# Mutating a nanobody against a TfoX N-terminal domain-containing protein

The surface in question, on a TfoX N-terminal domain-containing protein from Pseudomonadota, runs from a helix near the N-terminus across neighbouring strands, loops and short helical stretches. It mixes hydrophobic side chains with polar and charged ones.

Target sequence: MTKLTGQGRALAEHYAGELSGWAPITTRPLFGAVALYRDGLVFAMVWKGSLYFKVDNASQADYVAAGSHALGYGNDHALKSYWEVPVDVIEDSERVLEWAQRAWSAALKAAKD

Starting nanobody: EVQLVESGGGLVKPGGSLRLSCAASGFTFNIVYRAWFRQAPGKEREFVSKITSGDIITYADSVKGRFTISRDNAKNSLYLQMNSLRAEDTAVYYCARIDLVGKPLERIWGQGTLVTVSS

Folding the sequences together gives this model.
């Protein structure tokens, strides 16, 4: 438990650092995950060694095509709107940024509803 | 310093099975995940499956239900059980490991093992 929480925090801080050129990103623990915030709004999570981004109807097809899935448990619809970032994406910093910007757009849209 | 060596590839008929192995040598650091990729002739390398340090398993849709990823930490090994093989599965299969070492994630690749699925 402590080991997974410690790795989750370190990994979330790594991604926050990669995205810092785009925007100030903060991290906070959330029920065994670590959430990433921009402007007070969650757009990403790290859970059990994987990065998840907020997804909307416009972006979901790209996640499905890459073999991703929604965050794996709970019946809360909000958790079902977070999908695992494809490996090819998270290992390319330009692509991580592009997909993070789409996640931010999805988070903004969800917040207005 | 960390090296990954794949084995278990070969020629198999459609519908057959193979089990790939990936042995790691060197130190065990803060492993983020271990993965299999493949590259067919004339195509870009594509994701097949991964298993994270938290045991989250992900498969590409094209292999879901047919392939099973697993690990044996005592042997520093990663496995891919491939069942119901199809001609489309023909590729060089690569083992990869992503470690959290200092600031950047470090990606480590094996040299690959060839799987040919042919009549």
């Amino acid at each position: 438990m402590t080991k997974l929480t410690g790795q989750g925090r370190a990994l979330a801080e790594h991604y926050a650092g990669e995205l810092s050129g785009w925007a100030p990103i903060t991290t906070r623990p959330l029920f065994g995950a670590v959430a990433l915030y921009r402007d007070g709004l969650v757009f990403a999570m790290v859970w059990k060694g994987s990065l998840y981004f907020k997804v909307d109807n416009a972006s979901q097809a790209d996640y499905v095509a890459a073999g991703s899935h929604a965050l794996g448990y709970g019946n809360d619809h909000a958790l079902k709107s977070y999908w695992e970032v494809p490996v090819d994406v998270i290992e390319d910093s330009e692509r991580v940024l592009e997909w993070a910007q789409r996640a931010w757009s999805a988070a903004l849209k969800a917040a207005k509803d | 310093e960390v090296q990954l060596v794949e084995s278990g590839g070969g020629l198999v008929k459609p519908g057959g099975s193979l089990r790939l192995s990936c042995a790691a040598s060197g130190f065990t650091f803060n492993i983020v995940y271990r993965a299999w990729f493949r590259q067919a002739p004339g195509k870009e390398r594509e994701f097949v499956s991964k298993i994270t340090s938290g045991d989250i398993i992900t498969y590409a849709d094209s292999v879901k239900g047919r392939f099973t990823i697993s690990r044996d930490n005592a042997k520093n090994s990663l496995y891919l059980q491939m069942n119901s093989l199809r001609a489309e599965d023909t590729a060089v299969y690569y083992c990869a490991r992503i470690d959290l070492v200092g600031k950047p994630l470090e990606r480590i690749w094996g040299q690959g093992t060839l799987v040919t699925v042919s009549s």

All structures and outcomes here are computed, and none is measured in an experiment. Residues are numbered sequentially along each chain, without an antibody numbering scheme. Every mutation is made in the binder and judged against the parent, the best design so far. The starting nanobody has no reliably predicted position on the target.

## 1. Glycine in place of Arg107

For glycine in place of Arg107 in CDR3, predicted binding is lower. The loop loses a positive charge and gains flexibility, but neither version docks reliably enough for contacts to explain the drop.

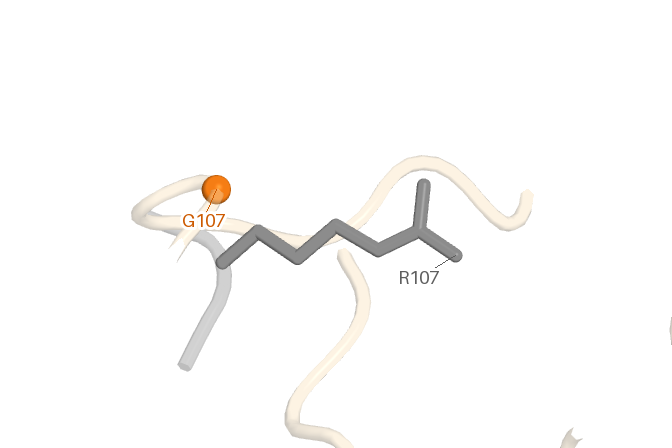
Glycine (orange) replaces Arg107 (gray), with the parent overlaid on the new pose and no target residue (otherwise blue) near enough to draw. In every panel, a dashed line is a polar contact in that particular model; the text goes by what most predictions agree on, which may be fewer bonds.

## 2. Histidine in place of Tyr33

If histidine is put in place of Tyr33 in CDR1, binding is expected to go down. The ring becomes smaller and more polar, though its partners, if any, are uncertain in both models.

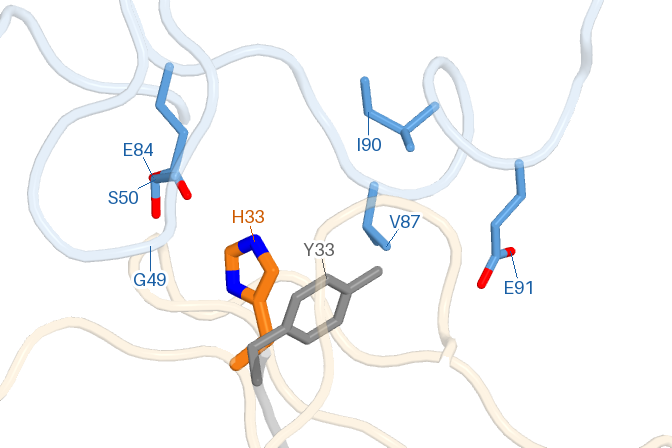
Histidine replaces Tyr33, shown with target residues including Val87, Ile90 and Glu91.

## 3. Histidine in place of Asn30

What histidine in place of Asn30 produces is weaker predicted binding. A small CDR1 amide becomes a bulkier ring, with no dependable contacts to show why that hurts.

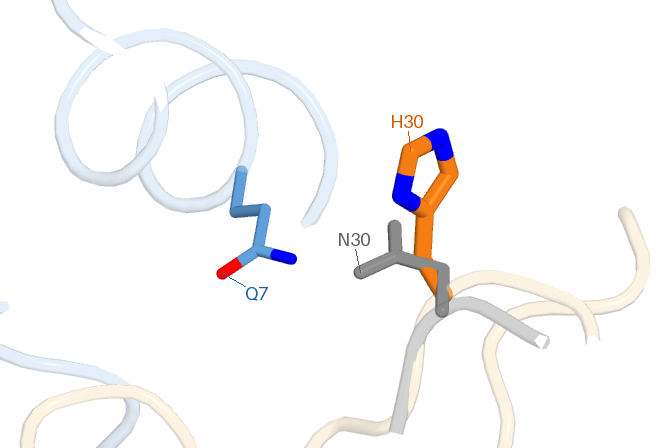
Histidine replaces Asn30, shown with target Gln7.

## 4. Arginine in place of Leu100

For arginine in place of Leu100, computed binding is lower. Charge may be unwelcome at this hydrophobic CDR3 position, but the docking is too uncertain to confirm it.

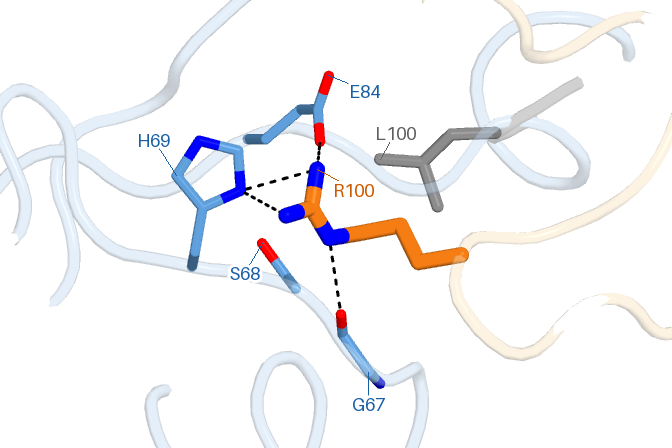
Arginine replaces Leu100, with the parent overlaid on the new pose beside target Gly67, Ser68, His69 and Glu84.

## 5. Threonine in place of Ser53

If threonine goes in place of Ser53 in CDR2, predicted binding stays roughly flat. The mutation keeps the hydroxyl and adds a methyl group. Placement remains unresolved, and serine stays.

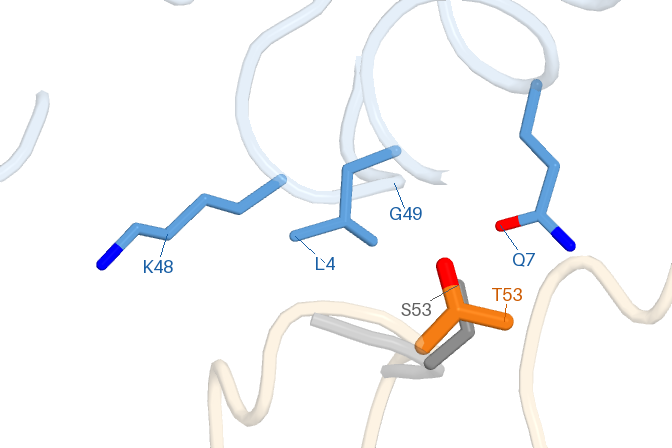
Threonine replaces Ser53, shown with target Leu4, Gln7, Lys48 and Gly49.

## 6. Histidine in place of Arg107

Histidine in place of Arg107 produces weaker modelled binding. Like glycine, the mostly neutral histidine lacks arginine's reach and charge, a possible common cause that these uncertain structures cannot establish.

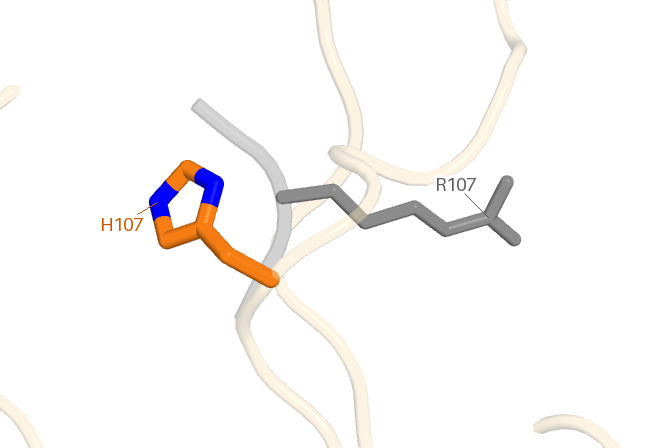
Histidine replaces Arg107, with the parent overlaid on the new pose and no target residue nearby.

## 7. Phenylalanine in place of Tyr33

For phenylalanine in place of Tyr33, predicted binding is lower. Both replacements here remove the hydroxyl, suggesting that it matters, although no trustworthy interface shows how.

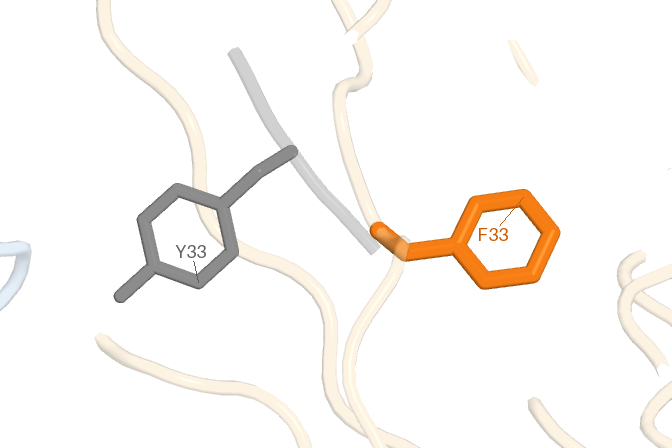
Phenylalanine replaces Tyr33, with the parent overlaid on the new pose and no target residue in range.

## 8. Asparagine in place of Ile31

If asparagine is put in place of Ile31, binding is predicted to fall. A hydrophobic CDR1 side chain turns polar, and without a settled pose the loss goes unexplained.

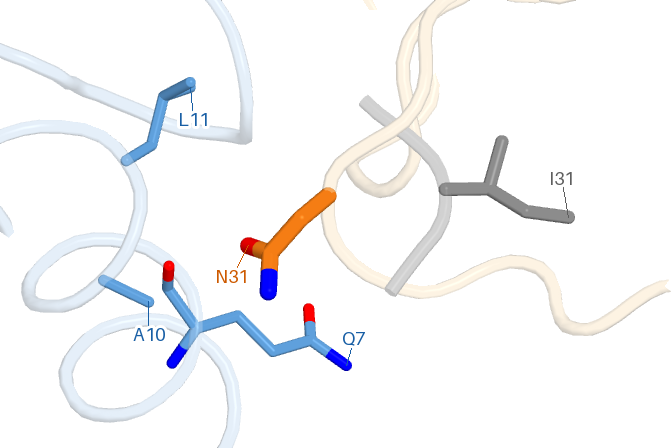
Asparagine replaces Ile31, with the parent overlaid on the new pose beside target Gln7, Ala10 and Leu11.

## 9. Aspartate in place of Gly54

What aspartate in place of Gly54 produces is weaker computed binding. It adds negative charge and restricts the CDR2 backbone, but no reliable contacts distinguish these effects. The starting nanobody is still the parent.

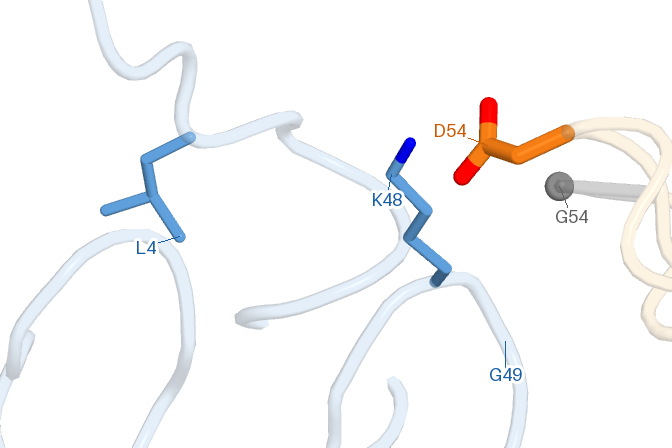
Aspartate replaces Gly54, shown with target Leu4, Lys48 and Gly49.

## 10. Glutamine in place of Arg34

For glutamine in place of Arg34 in CDR1, predicted binding is far higher, and this design becomes the parent. The nanobody now takes a well-defined position, yet Gln34 makes no consistent contact with the target. The benefit is presumably indirect: a shorter, neutral side chain may let the surrounding loops settle into a suitable shape.

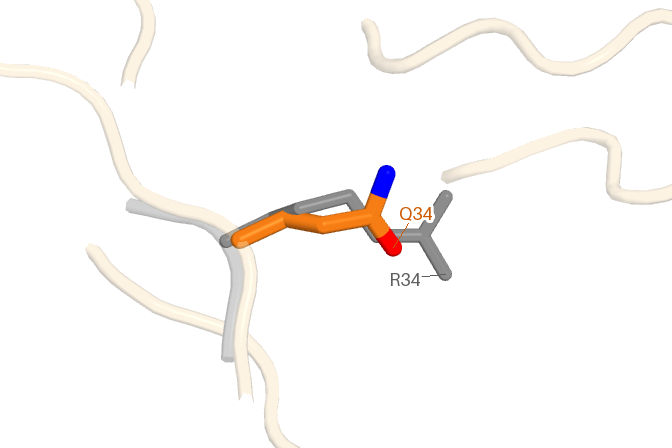
Glutamine replaces Arg34, with no target residue close enough to draw.

## 11. Arginine in place of Pro104

If arginine goes in place of Pro104 in CDR3, binding is expected to go up. Proline has no lasting target contact, and arginine only grazes target His14. Elsewhere, binder Lys103 gains packing and a salt bridge with target Glu13, while binder Asn30 settles against target Gln7. Releasing proline's backbone constraint may help the neighbouring lysine reach its partner. Arg104 is carried forward.

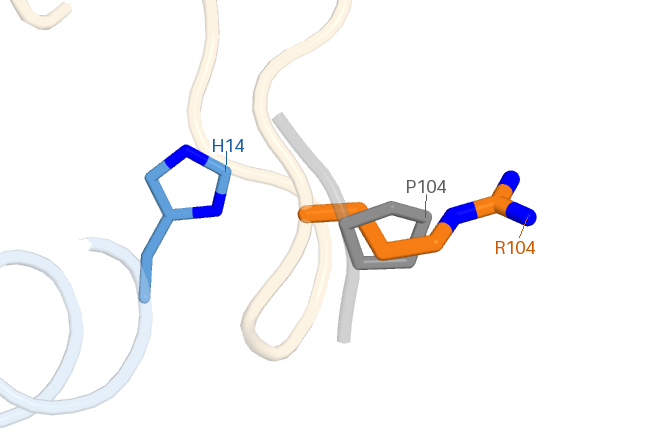
Arginine replaces Pro104, shown with target His14.

## 12. Phenylalanine in place of Val32

Phenylalanine in place of Val32 produces much weaker predicted binding. This CDR1 valine rests against target Leu11 and Gly49. The ring keeps Leu11 and reaches target Tyr15 and Ile90, but gives up Gly49. Packing is also lost between binder Lys103 and target Glu13, and between binder Leu105 and target Leu11. The extra bulk probably displaces CDR3.

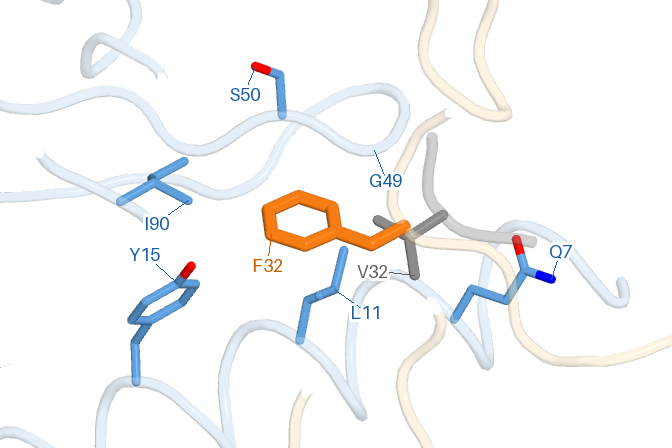
Phenylalanine replaces Val32, shown with target residues including Leu11, Tyr15, Gly49 and Ile90.

## 13. Alanine in place of Ile98

For alanine in place of Ile98, computed binding is about steady. Neither CDR3 residue consistently touches the target. Binder Leu100 gains packing against target Leu11, and binder Leu105 a backbone hydrogen bond to target His14, while binder Asn30 loses its packing against target Gln7. These shifts may offset one another, and Ile98 stays.

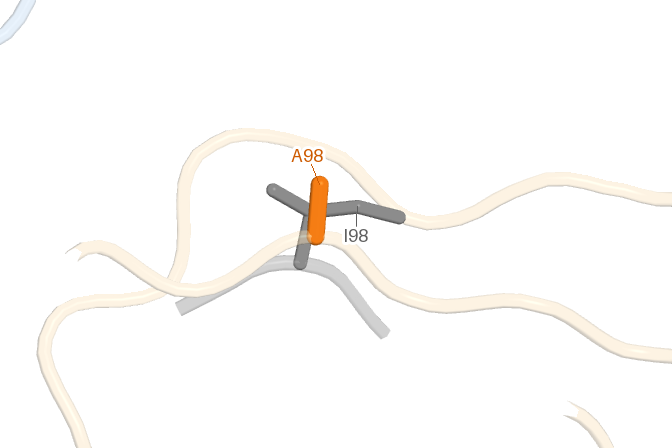
Alanine replaces Ile98, with no target residue in drawing range.

## 14. Tyrosine in place of Thr52

If tyrosine is put in place of Thr52, predicted binding drops sharply. The CDR2 threonine hydrogen-bonds to the backbone of target Lys48 and lies against target Gly49. With tyrosine, the nanobody no longer docks convincingly. Such a close approach to the target's backbone probably leaves no room for a ring.

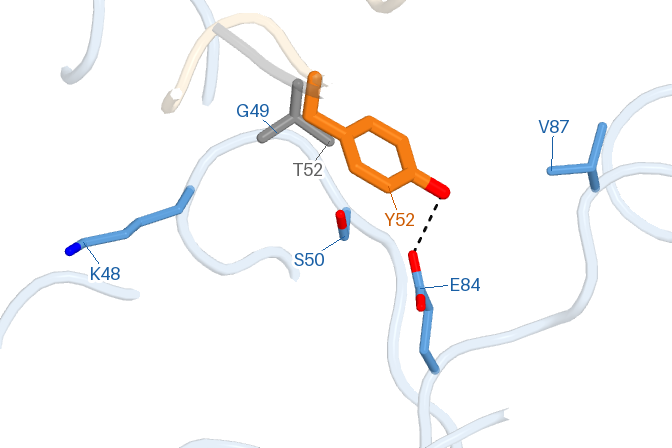
Tyrosine replaces Thr52, shown with target Lys48, Gly49, Ser50, Glu84 and Val87.

## 15. Alanine in place of Arg107

What alanine in place of Arg107 produces is far weaker modelled binding. In the parent, arginine lies against target Glu91 and forms a salt bridge with it; with alanine, the whole pose becomes uncertain. A need for a long, positive side chain would also fit the earlier losses with glycine and histidine.

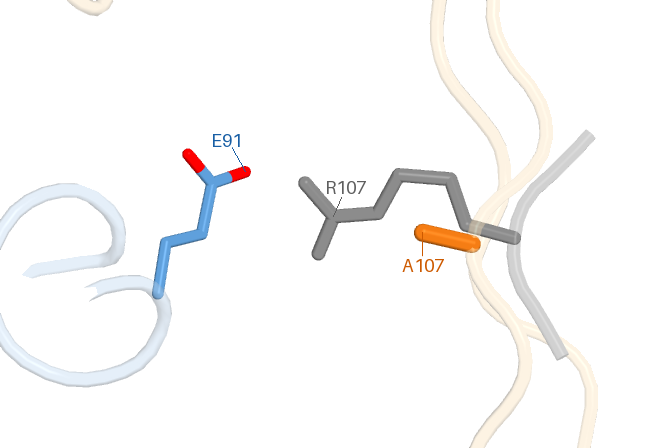
Alanine replaces Arg107, shown with target Glu91.

## 16. Valine in place of Asp99

For valine in place of Asp99 in CDR3, predicted binding is higher. Neither residue holds a target contact, but the adjacent binder Leu100 now packs against target Leu11, while binder Asn30 loses packing against target Gln7. Exchanging a charge for a branched hydrophobic group may position the loop better. This design becomes the parent.

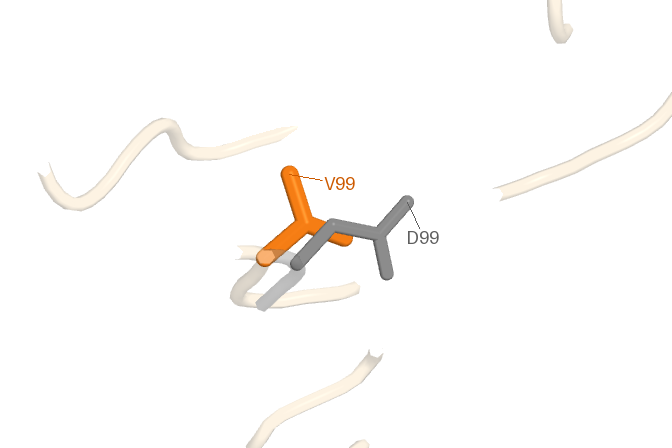
Valine replaces Asp99, with no target residue near enough to show.

## 17. Isoleucine in place of Leu100

If isoleucine goes in place of Leu100, binding is expected to go down. Both isomers touch target Ala10 and Leu11, so the contacts do not explain the difference. Branching nearer the backbone may fit less comfortably.

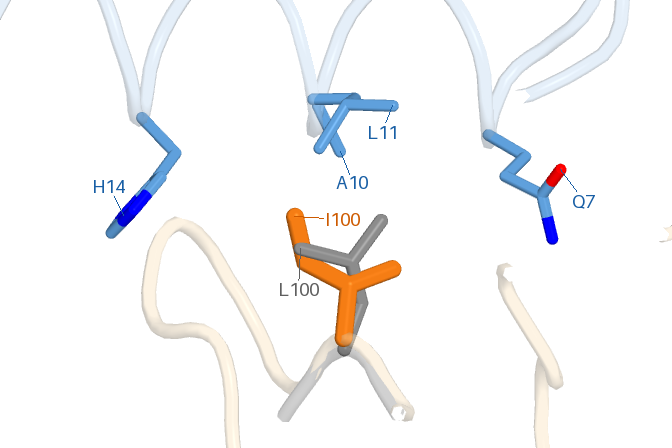
Isoleucine replaces Leu100, shown with target Gln7, Ala10, Leu11 and His14.

## 18. Glycine in place of Leu105

Glycine in place of Leu105 produces much weaker computed binding. This CDR3 leucine covers target Leu11, His14 and Tyr15, and without it no dependable pose emerges. Glycine likely removes a hydrophobic anchor and loosens the loop.

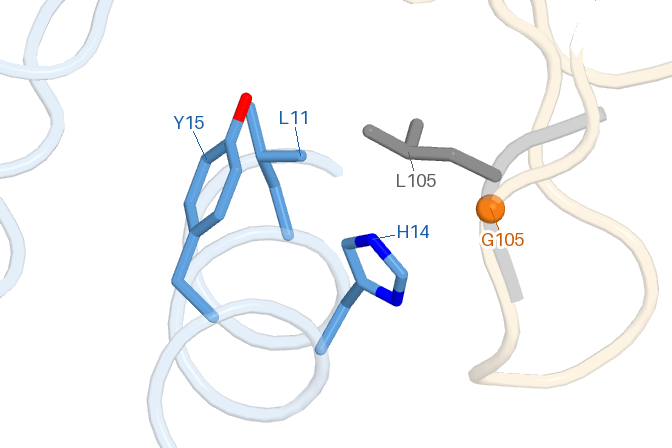
Glycine replaces Leu105, shown with target Leu11, His14 and Tyr15.

## 19. Histidine in place of Arg104

For histidine in place of Arg104, predicted binding is essentially steady, and arginine stays. Either side chain only brushes target His14, which suggests that the earlier gain here owes more to removing proline than to adding arginine.

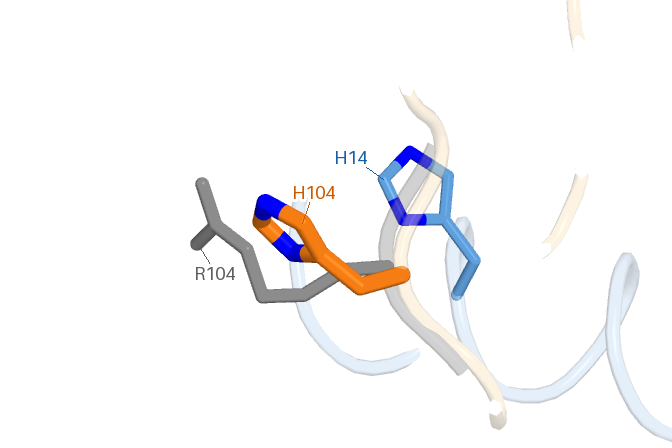
Histidine replaces Arg104, shown with target His14.

## The final design and what the target wants

The best design carries glutamine in place of Arg34, valine in place of Asp99 and arginine in place of Pro104. Its predicted binding is far better than the starting nanobody's, and its interface is modelled with confidence.

Final sequence: EVQLVESGGGLVKPGGSLRLSCAASGFTFNIVYQAWFRQAPGKEREFVSKITSGDIITYADSVKGRFTISRDNAKNSLYLQMNSLRAEDTAVYYCARIVLVGKRLERIWGQGTLVTVSS

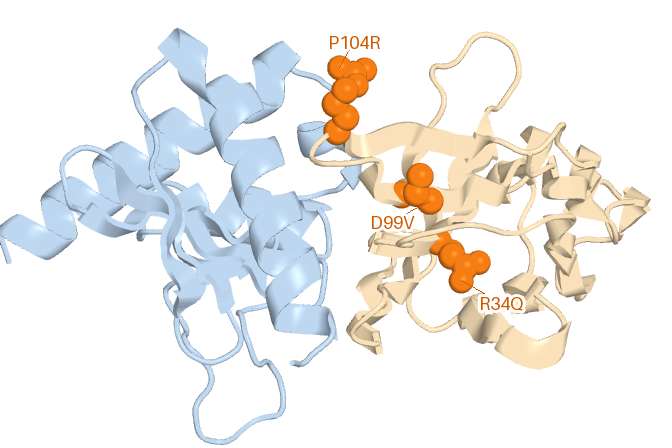
The whole final complex shows the target in pale blue, the binder in pale orange and the mutated side chains as orange spheres.

The predictions favor well-fitted aliphatic side chains against the target's first helix: binder Val32, Leu100 and Leu105 all meet target Leu11. Polar contacts flank this patch, with binder Asn30, Ser53 and the Ile31 backbone hydrogen-bonding to target Gln7.

They also favor long, positive side chains opposite the target's glutamates, most clearly binder Arg107 at target Glu91. Binder Lys103 and Lys50 pair with target Glu13 and Glu84 respectively, though neither lysine is tested by mutation. Binder Tyr33 hydrogen-bonds to target Glu91, which may explain the preference for its hydroxyl, and joins framework Phe37 and Phe47 around target Val87. Binder position 52 appears to suit a small hydrogen-bonding residue beside the target's Lys48–Gly49 loop.

Within the binder, the predictions disfavor bulky rings at 32 and 52, and the tested replacements of Tyr33, Leu100, Leu105 and Arg107. The gains come from positions with little or no target contact: neutral side chains at 34 and 99 and the removal of proline at 104, which probably help the loops present the residues that carry the interface.